Reading an antibody interface with an OsmC-like protein

A lysine on one strand of the target, an OsmC-like protein from Actinomycetes, is met by aromatic, aliphatic and acidic side chains of the starting antibody Fv. Every structure and effect here comes from a prediction model, and no binding was measured.

Target: MLIGSETVDGVFTPGELLKIALAACSGMSSDQPLARRLGEDYQVRIDVSGPADREQERYPVLDEKMVIDLSALTPEERARVLTVVERAVDQVCTVGRTLKAGAEVNFAVDARSHEDR

Starting Fv: VH: DVQLQESGPSLVKPSQTLSLTCSVTGDSVTSQLRSWIRKFPGNRLEYMGYVGKKGGTYYNPSLKSRISITRDTSKNQYYLDLNSVTTEDTATYYCANSKFSYWGQGTLVTVSA VL: DIVLTQSPATLSVTPGNSVSLSCRASQSVSSWLHWYQQKSHESPRLLIKFADILESGIPSRFSGSGSGTDFTLSINSVETEDFGMYFCQQIQSFPYTFGGGTKLEIK

Folding the sequences together gives this model.
């Protein structure tokens, strides 16, 4: 996947990449339980939204919506799938867990001149 | 279980500050974003603002110069202060969680001379 | 601010019939829209989240549809307990905004 390279041409902002990372992590975290119950060719889409707090320059809320066709399952099987997926995303998604906890971020500048190469 | 409950005066005079408390039980006030919403006579709802998990705030631009939302983690409460009220601030005030799945019962505040 | 326009303002219906309530946004909100019920002297009750997902504990006669700017709340076989106000809310952008409401009343 060339998201980083091709998106640098102004297609994706850093905020969009954050949302994509969250969606991808949620999808990967739920893959095994979904594939086991629906077959490995199941289709899923995860939509992510986050309204920006322009004053604080952050996303105080991130919303995820998983769109998946469970019509072939009984009501009991659907309820089970929903429970298992929610648990898997909550417990396994590293990106989601990192955002919920809030990481410490350290920044430093290496102010070397081009001549020092 | 999770419960939210508003408290405060039901009558406030114009030009004073309207101050309300939301008490949270069954969950930590810092576990998620905490919102205030009001409903005017005539069924118009207005999102007022929030205090976030780390204490950052957002205020609706329509209220920005008059509104303050704070919290006290030791009491598990968060607060609404609305300064310089007029009769147009008469409304039922609600607190709600980040997902809007839990709302307080609402408290009617009348602004009258 | 994103304006949500609900129609009709009032809808009179005989219990047992089905109804649809409309919410239109002034710009796209994608799927980021909630529906609420509010009965007299009660707080709002979340019915439908993200346009079409039924909130836990809400009867299956409620459903939501739409995306972008046009959204619909449907109630199959209205029951007497369903009368009251219905609001939509967009959660795409701050400030979050609500529609003006539709009153569902007995005919």
């Amino acid at each position: 996947m060339l998201i980083g390279s091709e998106t640098v041409d102004g297609v994706f902002t850093p905020g969009e990449l954050l949302k994509i990372a969250l969606a991808a992590c949620s999808g990967m975290s739920s893959d095994q339980p979904l594939a086991r119950r629906l077959g490995e060719d199941y289709q899923v889409r995860i939509d992510v939204s986050g309204p920006a707090d322009r004053e604080q320059e952050r996303y105080p809320v991130l919303d995820e919506k998983m769109v998946i066709d469970l019509s072939a399952l009984t009501p009991e099987e659907r309820a089970r799938v929903l429970t298992v997926v929610e648990r898997a995303v909550d417990q396994v998604c590293t990106v989601g867990r990192t955002l919920k906890a809030g990481a410490e971020v350290n920044f430093a500048v290496d102010a070397r001149s081009h001549e020092d190469r | 279980d999770v419960q939210l409950q508003e408290s405060g005066p039901s009558l406030v005079k114009p030009s004073q500050t309207l101050s309300l408390t939301c008490s949270v039980t069954g969950d930590s006030v810092t576990s998620q974003l905490r919102s205030w919403i009001r409903k005017f006579p005539g069924n118009r709802l207005e999102y007022m603002g929030y205090v976030g998990k780390k204490g950052g705030t957002y205020y609706n631009p329509s209220l920005k110069s008059r509104i303050s939302i704070t919290r006290d983690t030791s009491k598990n409460q968060y607060y609404l202060d609305l300064n310089s009220v007029t009769t147009e601030d008469t409304a039922t005030y609600y607190c709600a969680n980040s997902k809007f799945s839990y709302w307080g019962q609402g408290t009617l505040v009348t602004v009258s001379a | 601010d994103i304006v949500l326009t609900q129609s009709p303002a009032t809808l009179s219906v005989t219990p047992g019939n089905s109804v649809s309530l409309s919410c239109r946004a002034s710009q796209s909100v994608s799927s980021w829209l909630h529906w609420y019920q509010q009965k007299s002297h009660e707080s709002p009750r979340l019915l439908i989240k993200f346009a079409d997902i039924l909130e836990s504990g809400i009867p299956s006669r409620f459903s939501g549809s739409g995306s972008g700017t046009d959204f619909t709340l449907s109630i199959n076989s209205v029951e007497t307990e369903d009368f009251g106000m219905y609001f939509c809310q967009q959660i795409q952008s701050f400030p979050y905004t609500f529609g003006g409401g539709t009153k569902l009343e007995i005919k």

Numbering is sequential along each chain. H: and L: mark the antibody's heavy and light chains, and unprefixed residues are the target's. The site combines strand residues, including that lysine, Lys65, with a loop running from Pro51 to Val61. Each step modifies the reference, the best design so far.

Problem 1. H:Leu33 in CDR-H1 rests on Pro60, and H:Lys54 in CDR-H2 grazes Ala101. Does H:Leu33→Ile/H:Lys54→Asn improve predicted binding?

Solution. Yes, and this becomes the reference. The isoleucine packs against Val61, while the asparagine lies near Gln56 and Arg58. Removing a positive charge near that arginine may help, though either substitution could be responsible.

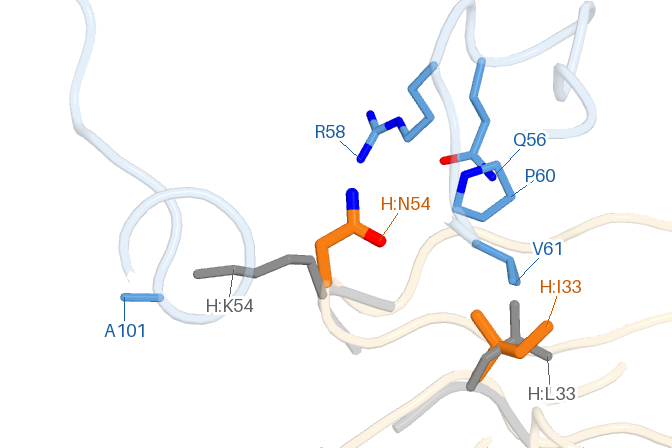
H:Leu33→Ile/H:Lys54→Asn near Gln56, Arg58, Pro60 and Val61, with old side chains gray, new ones orange and target residues blue. Throughout, dashed lines are the polar contacts of just the one model drawn; some don't hold up in repeat predictions, and the text doesn't count them.

Problem 2. L:Phe50 in CDR-L2 lies against Asp63 and Lys65, with a backbone hydrogen bond to the latter. In CDR-L3, L:Phe94 covers Pro51, Ala52 and Pro60, and L:Tyr96 meets Pro51. What's the verdict on L:Phe50→Ile/L:Phe94→Leu/L:Tyr96→Met?

Solution. Unfavorable: much weaker predicted binding, with no reliable pose. Flat rings pack well against prolines and lysine's hydrocarbon stem, and hydrophobicity alone may not replace them.

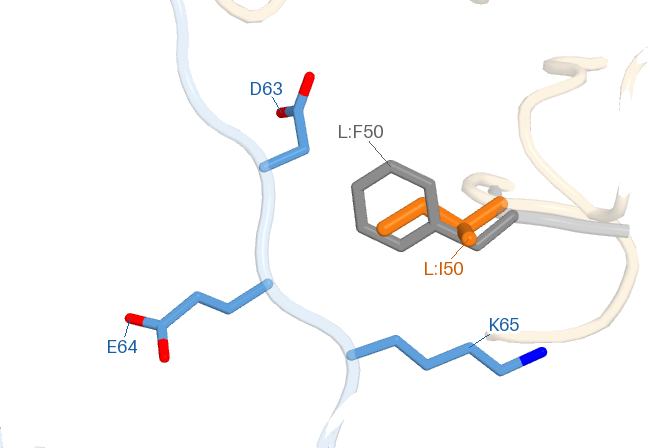
L:Phe50→Ile beside Asp63, Glu64 and Lys65.

Problem 3. In CDR-H2, H:Thr57 makes a backbone hydrogen bond to Gln56, and H:Tyr58 brushes Asp53. Rate H:Thr57→Trp/H:Tyr58→Ser as positive, negative or null for predicted affinity.

Solution. Strongly negative, most likely. Both new residues only skim the loop, and the hydrogen bond disappears, as do the contacts of L:Phe94 with Ala52 and L:Tyr96 with Pro51. The loop probably sits differently against the antibody.

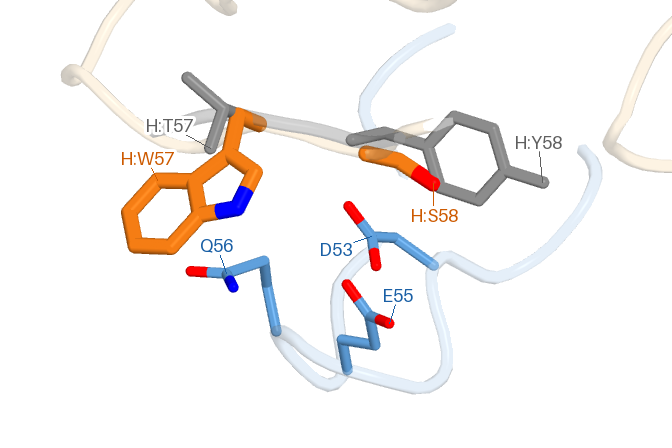
H:Thr57→Trp/H:Tyr58→Ser near Asp53, Glu55 and Gln56.

Problem 4. H:Tyr58 brushes Asp53, L:Phe50 covers Asp63 and Lys65, and L:Tyr96 meets Pro51. With H:Tyr58→Trp/L:Phe50→Tyr/L:Tyr96→Pro, does the binder hold on any differently?

Solution. Yes, its predicted hold weakens. The tryptophan packs against Asp53 and the new tyrosine adds a hydrogen bond to Asp63, but the proline makes no lasting contact and L:Phe94 leaves Ala52. The CDR-L3 losses plausibly outweigh the gains.

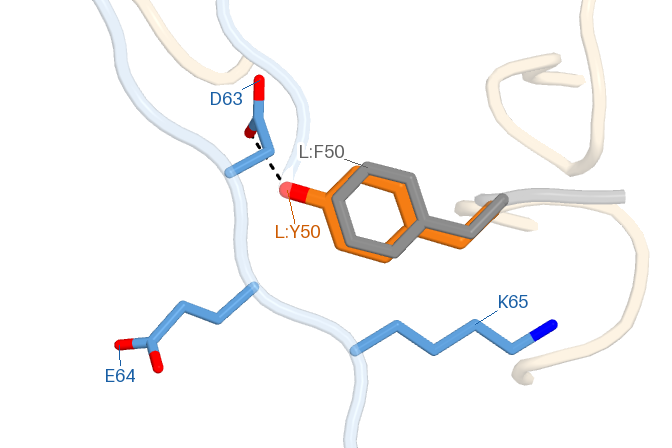
L:Phe50→Tyr beside Asp63, Glu64 and Lys65.

Problem 5. H:Ile33 touches Val61, H:Thr57 bonds to Gln56, and L:Asp52 in CDR-L2 forms a salt bridge with Lys65. Where does H:Ile33→Phe/H:Thr57→Ile/L:Asp52→Glu stand against the reference?

Solution. Far behind in predicted binding, without a dependable pose. Glutamate keeps the charge, but all three side chains grow, so crowding is possible.

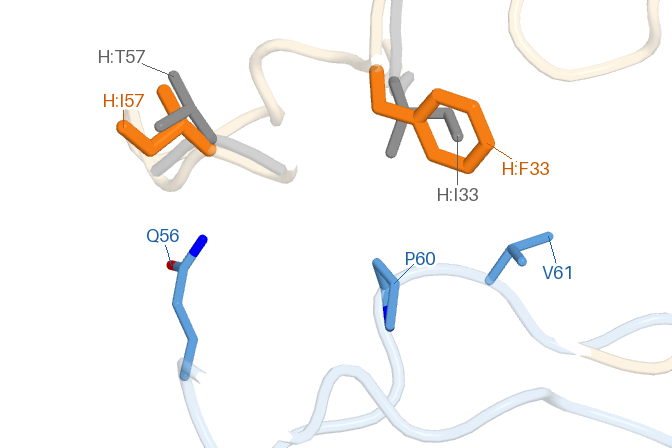
H:Ile33→Phe/H:Thr57→Ile near Gln56, Pro60 and Val61.

Problem 6. L:Ser31 in CDR-L1 grazes Lys65, L:Asp52 pairs with it, and L:Phe94 covers both prolines. Does L:Ser31→Arg/L:Asp52→Glu/L:Phe94→Glu improve predicted binding?

Solution. No, it makes it far worse, and the placement becomes uncertain. Arginine may repel Lys65, and a carboxylate is a poor partner for prolines.

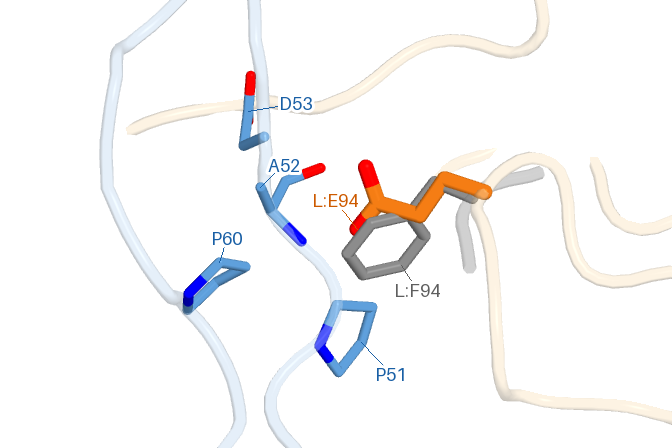
L:Phe94→Glu laid onto the reference pose, near Pro51, Ala52, Asp53 and Pro60.

Problem 7. L:Phe94 and L:Tyr96 both press on Pro51. What's the verdict on L:Phe94→Asp/L:Tyr96→Arg?

Solution. Unfavorable: predicted binding falls steeply, and no convincing complex emerges. Burying charges against this nonpolar patch probably sheds water with little in return.

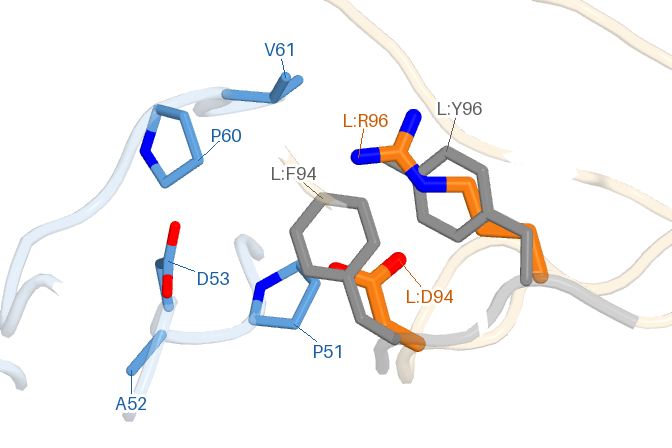
L:Phe94→Asp/L:Tyr96→Arg near Pro51, Ala52, Asp53 and Pro60.

Problem 8. H:Lys53 in CDR-H2 hydrogen-bonds to the Lys100 backbone. In CDR-L3, L:Gln92 skims Ser49 and Pro51, and L:Ser93 skims Pro51. Rate H:Lys53→Glu/L:Gln92→Lys/L:Ser93→Ala for predicted affinity.

Solution. Positive, most likely, and all three carry forward. The glutamate forms a salt bridge with Arg58, and H:Asn54 gains a hydrogen bond to Gln56. The light-chain contacts stay faint, so the charge reversal is the likeliest cause, though it is not tested alone.

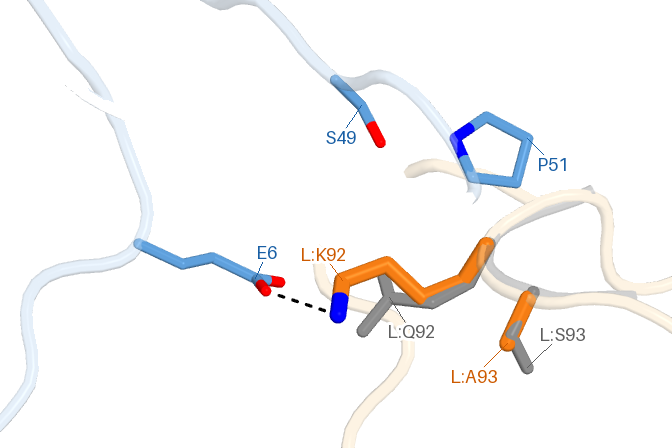
L:Gln92→Lys/L:Ser93→Ala near Glu6, Ser49 and Pro51.

Problem 9. H:Tyr50 in CDR-H2 hydrogen-bonds to Asp53 and leans on Pro60, L:Ser31 grazes Lys65, and L:Tyr96 meets Pro51. Does H:Tyr50→Lys/L:Ser31→Asn/L:Tyr96→Gly change the binder's hold?

Solution. Yes, it is predicted to lose much of its grip, with no settled pose. Removing a ring from each proline is a likely reason.

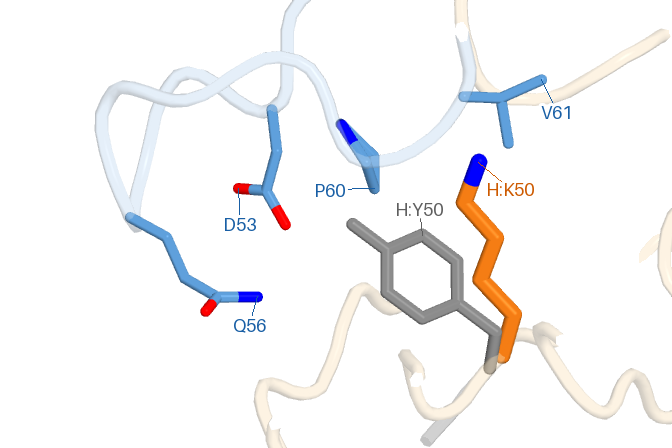
H:Tyr50→Lys laid onto the reference pose, near Asp53, Gln56 and Pro60.

Problem 10. H:Asn54 bonds to Gln56, L:Phe50 covers Asp63 and Lys65, and L:Phe94 spans Pro51, Ala52 and Pro60. Where does H:Asn54→Met/L:Phe50→Tyr/L:Phe94→Tyr stand?

Solution. Far behind the reference, by prediction. Both tyrosines keep the old packing, and L:Tyr50 adds a bond to Asp63. However, methionine loses the Gln56 bond and only brushes Arg58, and L:Tyr96 leaves Pro51. These losses may matter more than the added bond.

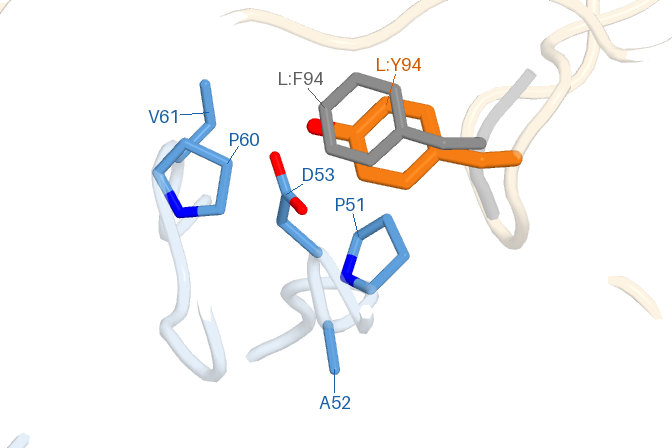
L:Phe94→Tyr near Pro51, Ala52, Asp53 and Pro60.

Problem 11. L:Ser31, L:Phe50 and L:Asp52 surround Lys65. Does L:Ser31→Tyr/L:Phe50→Pro/L:Asp52→Thr improve predicted binding?

Solution. No, it is far worse, and the model cannot place the antibody reliably. The lysine loses both its original ring and its countercharge, which the new tyrosine apparently cannot offset.

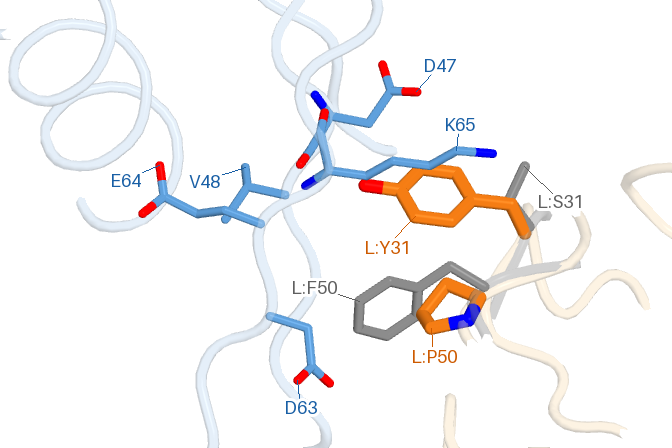
L:Phe50→Pro/L:Ser31→Tyr laid onto the reference pose, near Asp47, Asp63 and Lys65.

Problem 12. H:Gly56 in CDR-H2 grazes Gln56, L:Ser30 in CDR-L1 has no lasting contact, and L:Phe94 spans Pro51, Ala52 and Pro60. What's the verdict on H:Gly56→Asp/L:Ser30→Asn/L:Phe94→Leu?

Solution. Unfavorable: much weaker predicted binding. The aspartate packs against Gln56 and forms a salt bridge with Arg58, but H:Asn54 loses its Gln56 bond. L:Asn30 stays unengaged, and leucine reaches only Pro51. The extra salt bridge seems not to repay those losses.

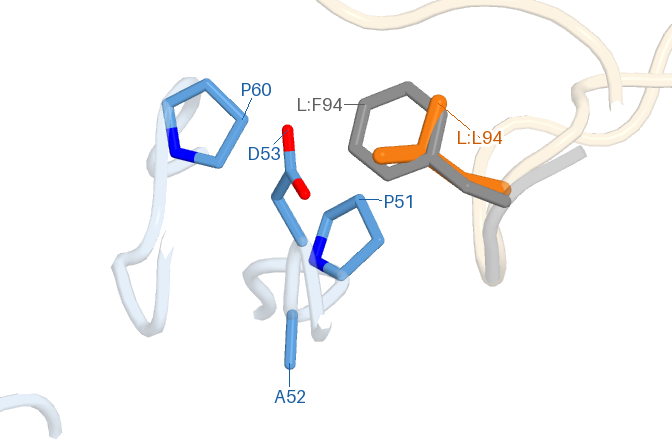
L:Phe94→Leu near Pro51, Ala52, Asp53 and Pro60.

Problem 13. H:Tyr50 bonds to Asp53 and leans on Pro60, while H:Tyr58 now packs against Asp53. Rate H:Tyr50→Gly/H:Tyr58→Phe for predicted affinity.

Solution. Strongly negative, most likely, with no trustworthy pose. Phenylalanine drops only a hydroxyl, whereas glycine removes an entire side chain and is the stronger suspect.

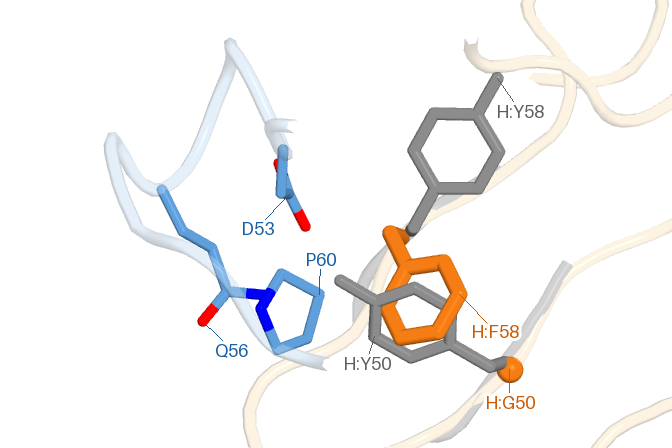
H:Tyr50→Gly/H:Tyr58→Phe laid onto the reference pose, near Asp53, Gln56 and Pro60.

Problem 14. H:Tyr58 lies against Asp53, and L:Ser30 has no stable partner. With H:Tyr58→Trp/L:Ser30→Gly, does the binder hold on any differently?

Solution. Yes, it is predicted to hold on better, and this becomes the reference. Tryptophan keeps the Asp53 packing, glycine grazes Glu6, and L:Trp32 gains a hydrogen bond to Glu6. The broader ring, a more flexible CDR-L1, or both may help. This suggests tryptophan was not the trouble in step 4.

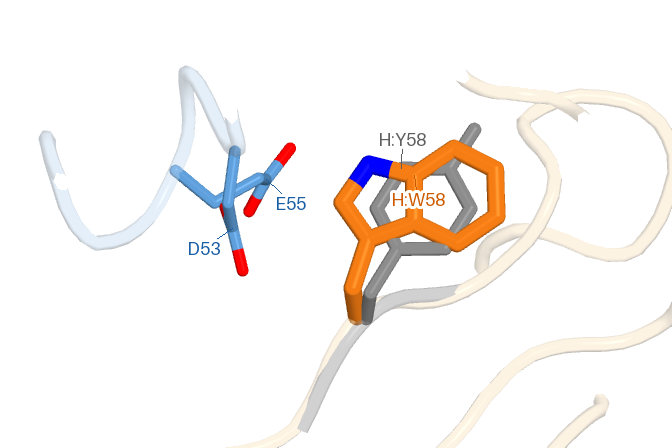
H:Tyr58→Trp beside Asp53 and Glu55.

Problem 15. H:Tyr50 engages Asp53 and Pro60, H:Asn54 bonds to Gln56, and L:Ala93 skims Pro51. Where does H:Tyr50→Arg/H:Asn54→Ser/L:Ala93→Asn stand?

Solution. Far behind the reference in the prediction, with its pose in doubt. Arginine could pair with Asp53 but probably cannot reproduce the tyrosine's fit, and serine may be too short for Gln56.

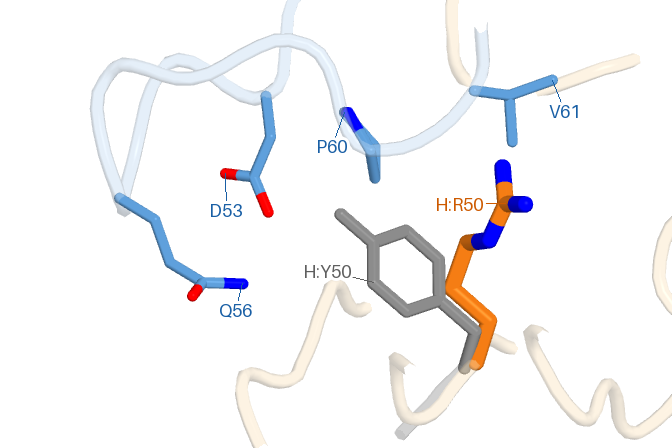
H:Tyr50→Arg laid onto the reference pose, near Asp53, Gln56 and Pro60.

Problem 16. L:Ser31 brushes Glu6 and Lys65, and L:Phe50 covers Asp63 and Lys65. Does L:Ser31→Arg/L:Phe50→Ile improve predicted binding?

Solution. No, it drops sharply, and no clear pose remains. Lys65 trades a ring for a branched side chain and gains a like-charged neighbor; either could be harmful.

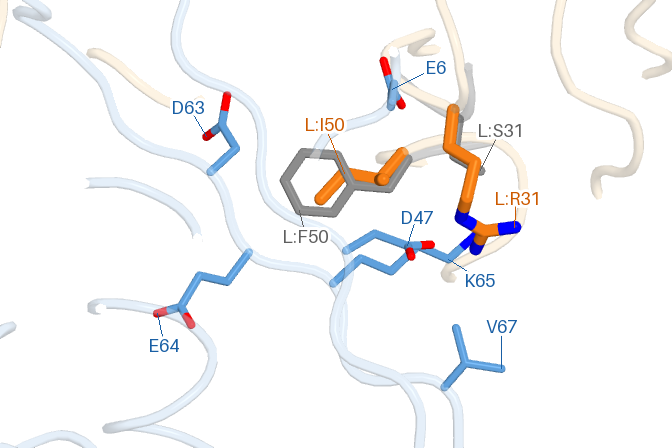
L:Phe50→Ile/L:Ser31→Arg laid onto the reference pose, near Glu6, Asp63 and Lys65.

Problem 17. H:Gly56 grazes Gln56, and L:Phe94 spans Pro51, Ala52 and Pro60. What's the verdict on H:Gly56→Thr/L:Phe94→Trp?

Solution. Unfavorable: far weaker computed binding. Threonine packs against Gln56, and tryptophan keeps both prolines and bonds to the Pro51 backbone, but leaves Ala52. The H:Asn54 and L:Trp32 hydrogen bonds vanish, along with L:Tyr96's packing. The added bulk seems to displace neighbors.

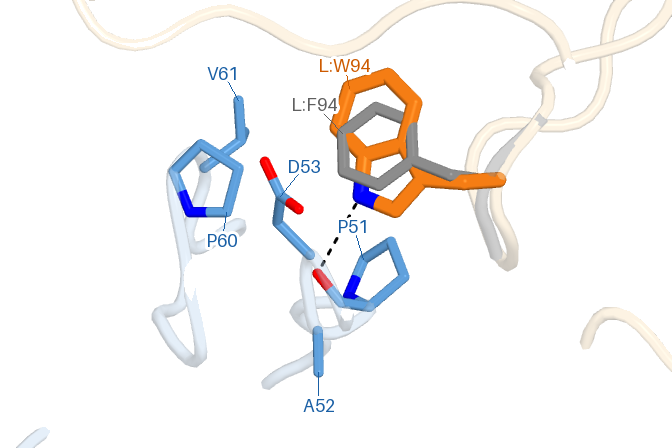
L:Phe94→Trp near Pro51, Ala52, Asp53 and Pro60.

Problem 18. H:Tyr50 engages Asp53 and Pro60, and H:Thr57 bonds through the backbone to Gln56. Rate H:Tyr50→Lys/H:Thr57→Ile for predicted affinity.

Solution. Strongly negative, most likely, and the model finds no secure pose. Losing the ring is a plausible cause, as in every H:Tyr50 replacement, though isoleucine also appears in the much poorer design of step 5.

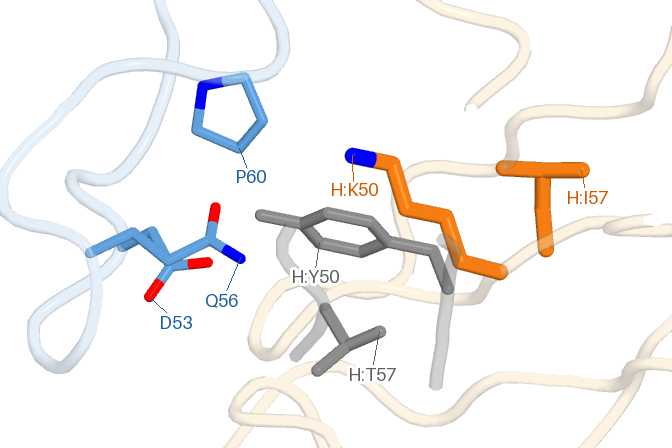
H:Tyr50→Lys/H:Thr57→Ile near Asp53, Gln56 and Pro60.

The best design is that of step 14, which also carries the substitutions of steps 1 and 8. Its interface is modelled with confidence, and its predicted binding is far better than at the start.

Final Fv: VH: DVQLQESGPSLVKPSQTLSLTCSVTGDSVTSQIRSWIRKFPGNRLEYMGYVGENGGTWYNPSLKSRISITRDTSKNQYYLDLNSVTTEDTATYYCANSKFSYWGQGTLVTVSA VL: DIVLTQSPATLSVTPGNSVSLSCRASQSVGSWLHWYQQKSHESPRLLIKFADILESGIPSRFSGSGSGTDFTLSINSVETEDFGMYFCQQIKAFPYTFGGGTKLEIK

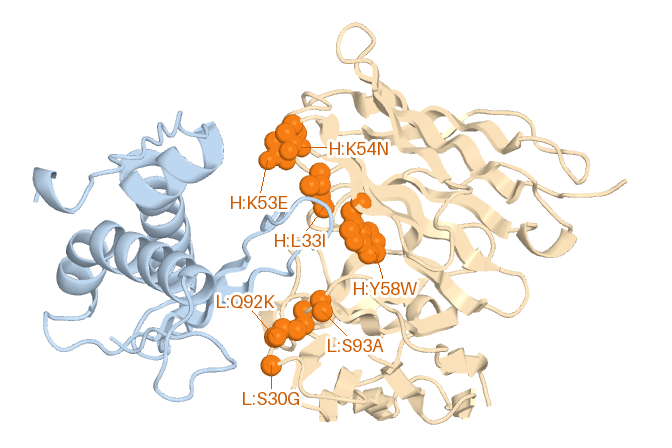
The final complex, with the target pale blue, the binder pale orange and side chains that differ from the start as orange spheres.

On the strands, the predictions favor L:Trp32 spread over Asp47 to Ser49 and Asp63 to Lys65, with a hydrogen bond to Glu6 and a glycine nearby at L:30. Lys65 is best served by the ring of L:Phe50, the nonpolar L:Ile53 and the short acid L:Asp52.

Along the loop, they favor aromatic rings on the prolines: L:Phe94 and L:Tyr96 on Pro51, and L:Phe94 and H:Tyr50 on Pro60. H:Tyr50 also offers Asp53 a hydroxyl, H:Trp58 packs against the same aspartate, and H:Ile33 meets Val61. The polar stretch suits an acid, H:Glu53, at Arg58, and small polar residues, H:Asn54 and H:Thr57, at Gln56.

The predictions disfavor designs that replace H:Tyr50, L:Phe50, L:Phe94 or L:Tyr96, even with another aromatic where that is tried, and those that add bulk at H:56, H:57 or L:31. Because substitutions always come in groups, these preferences are inferences, but a new contact repeatedly fails to pay when established ones are lost.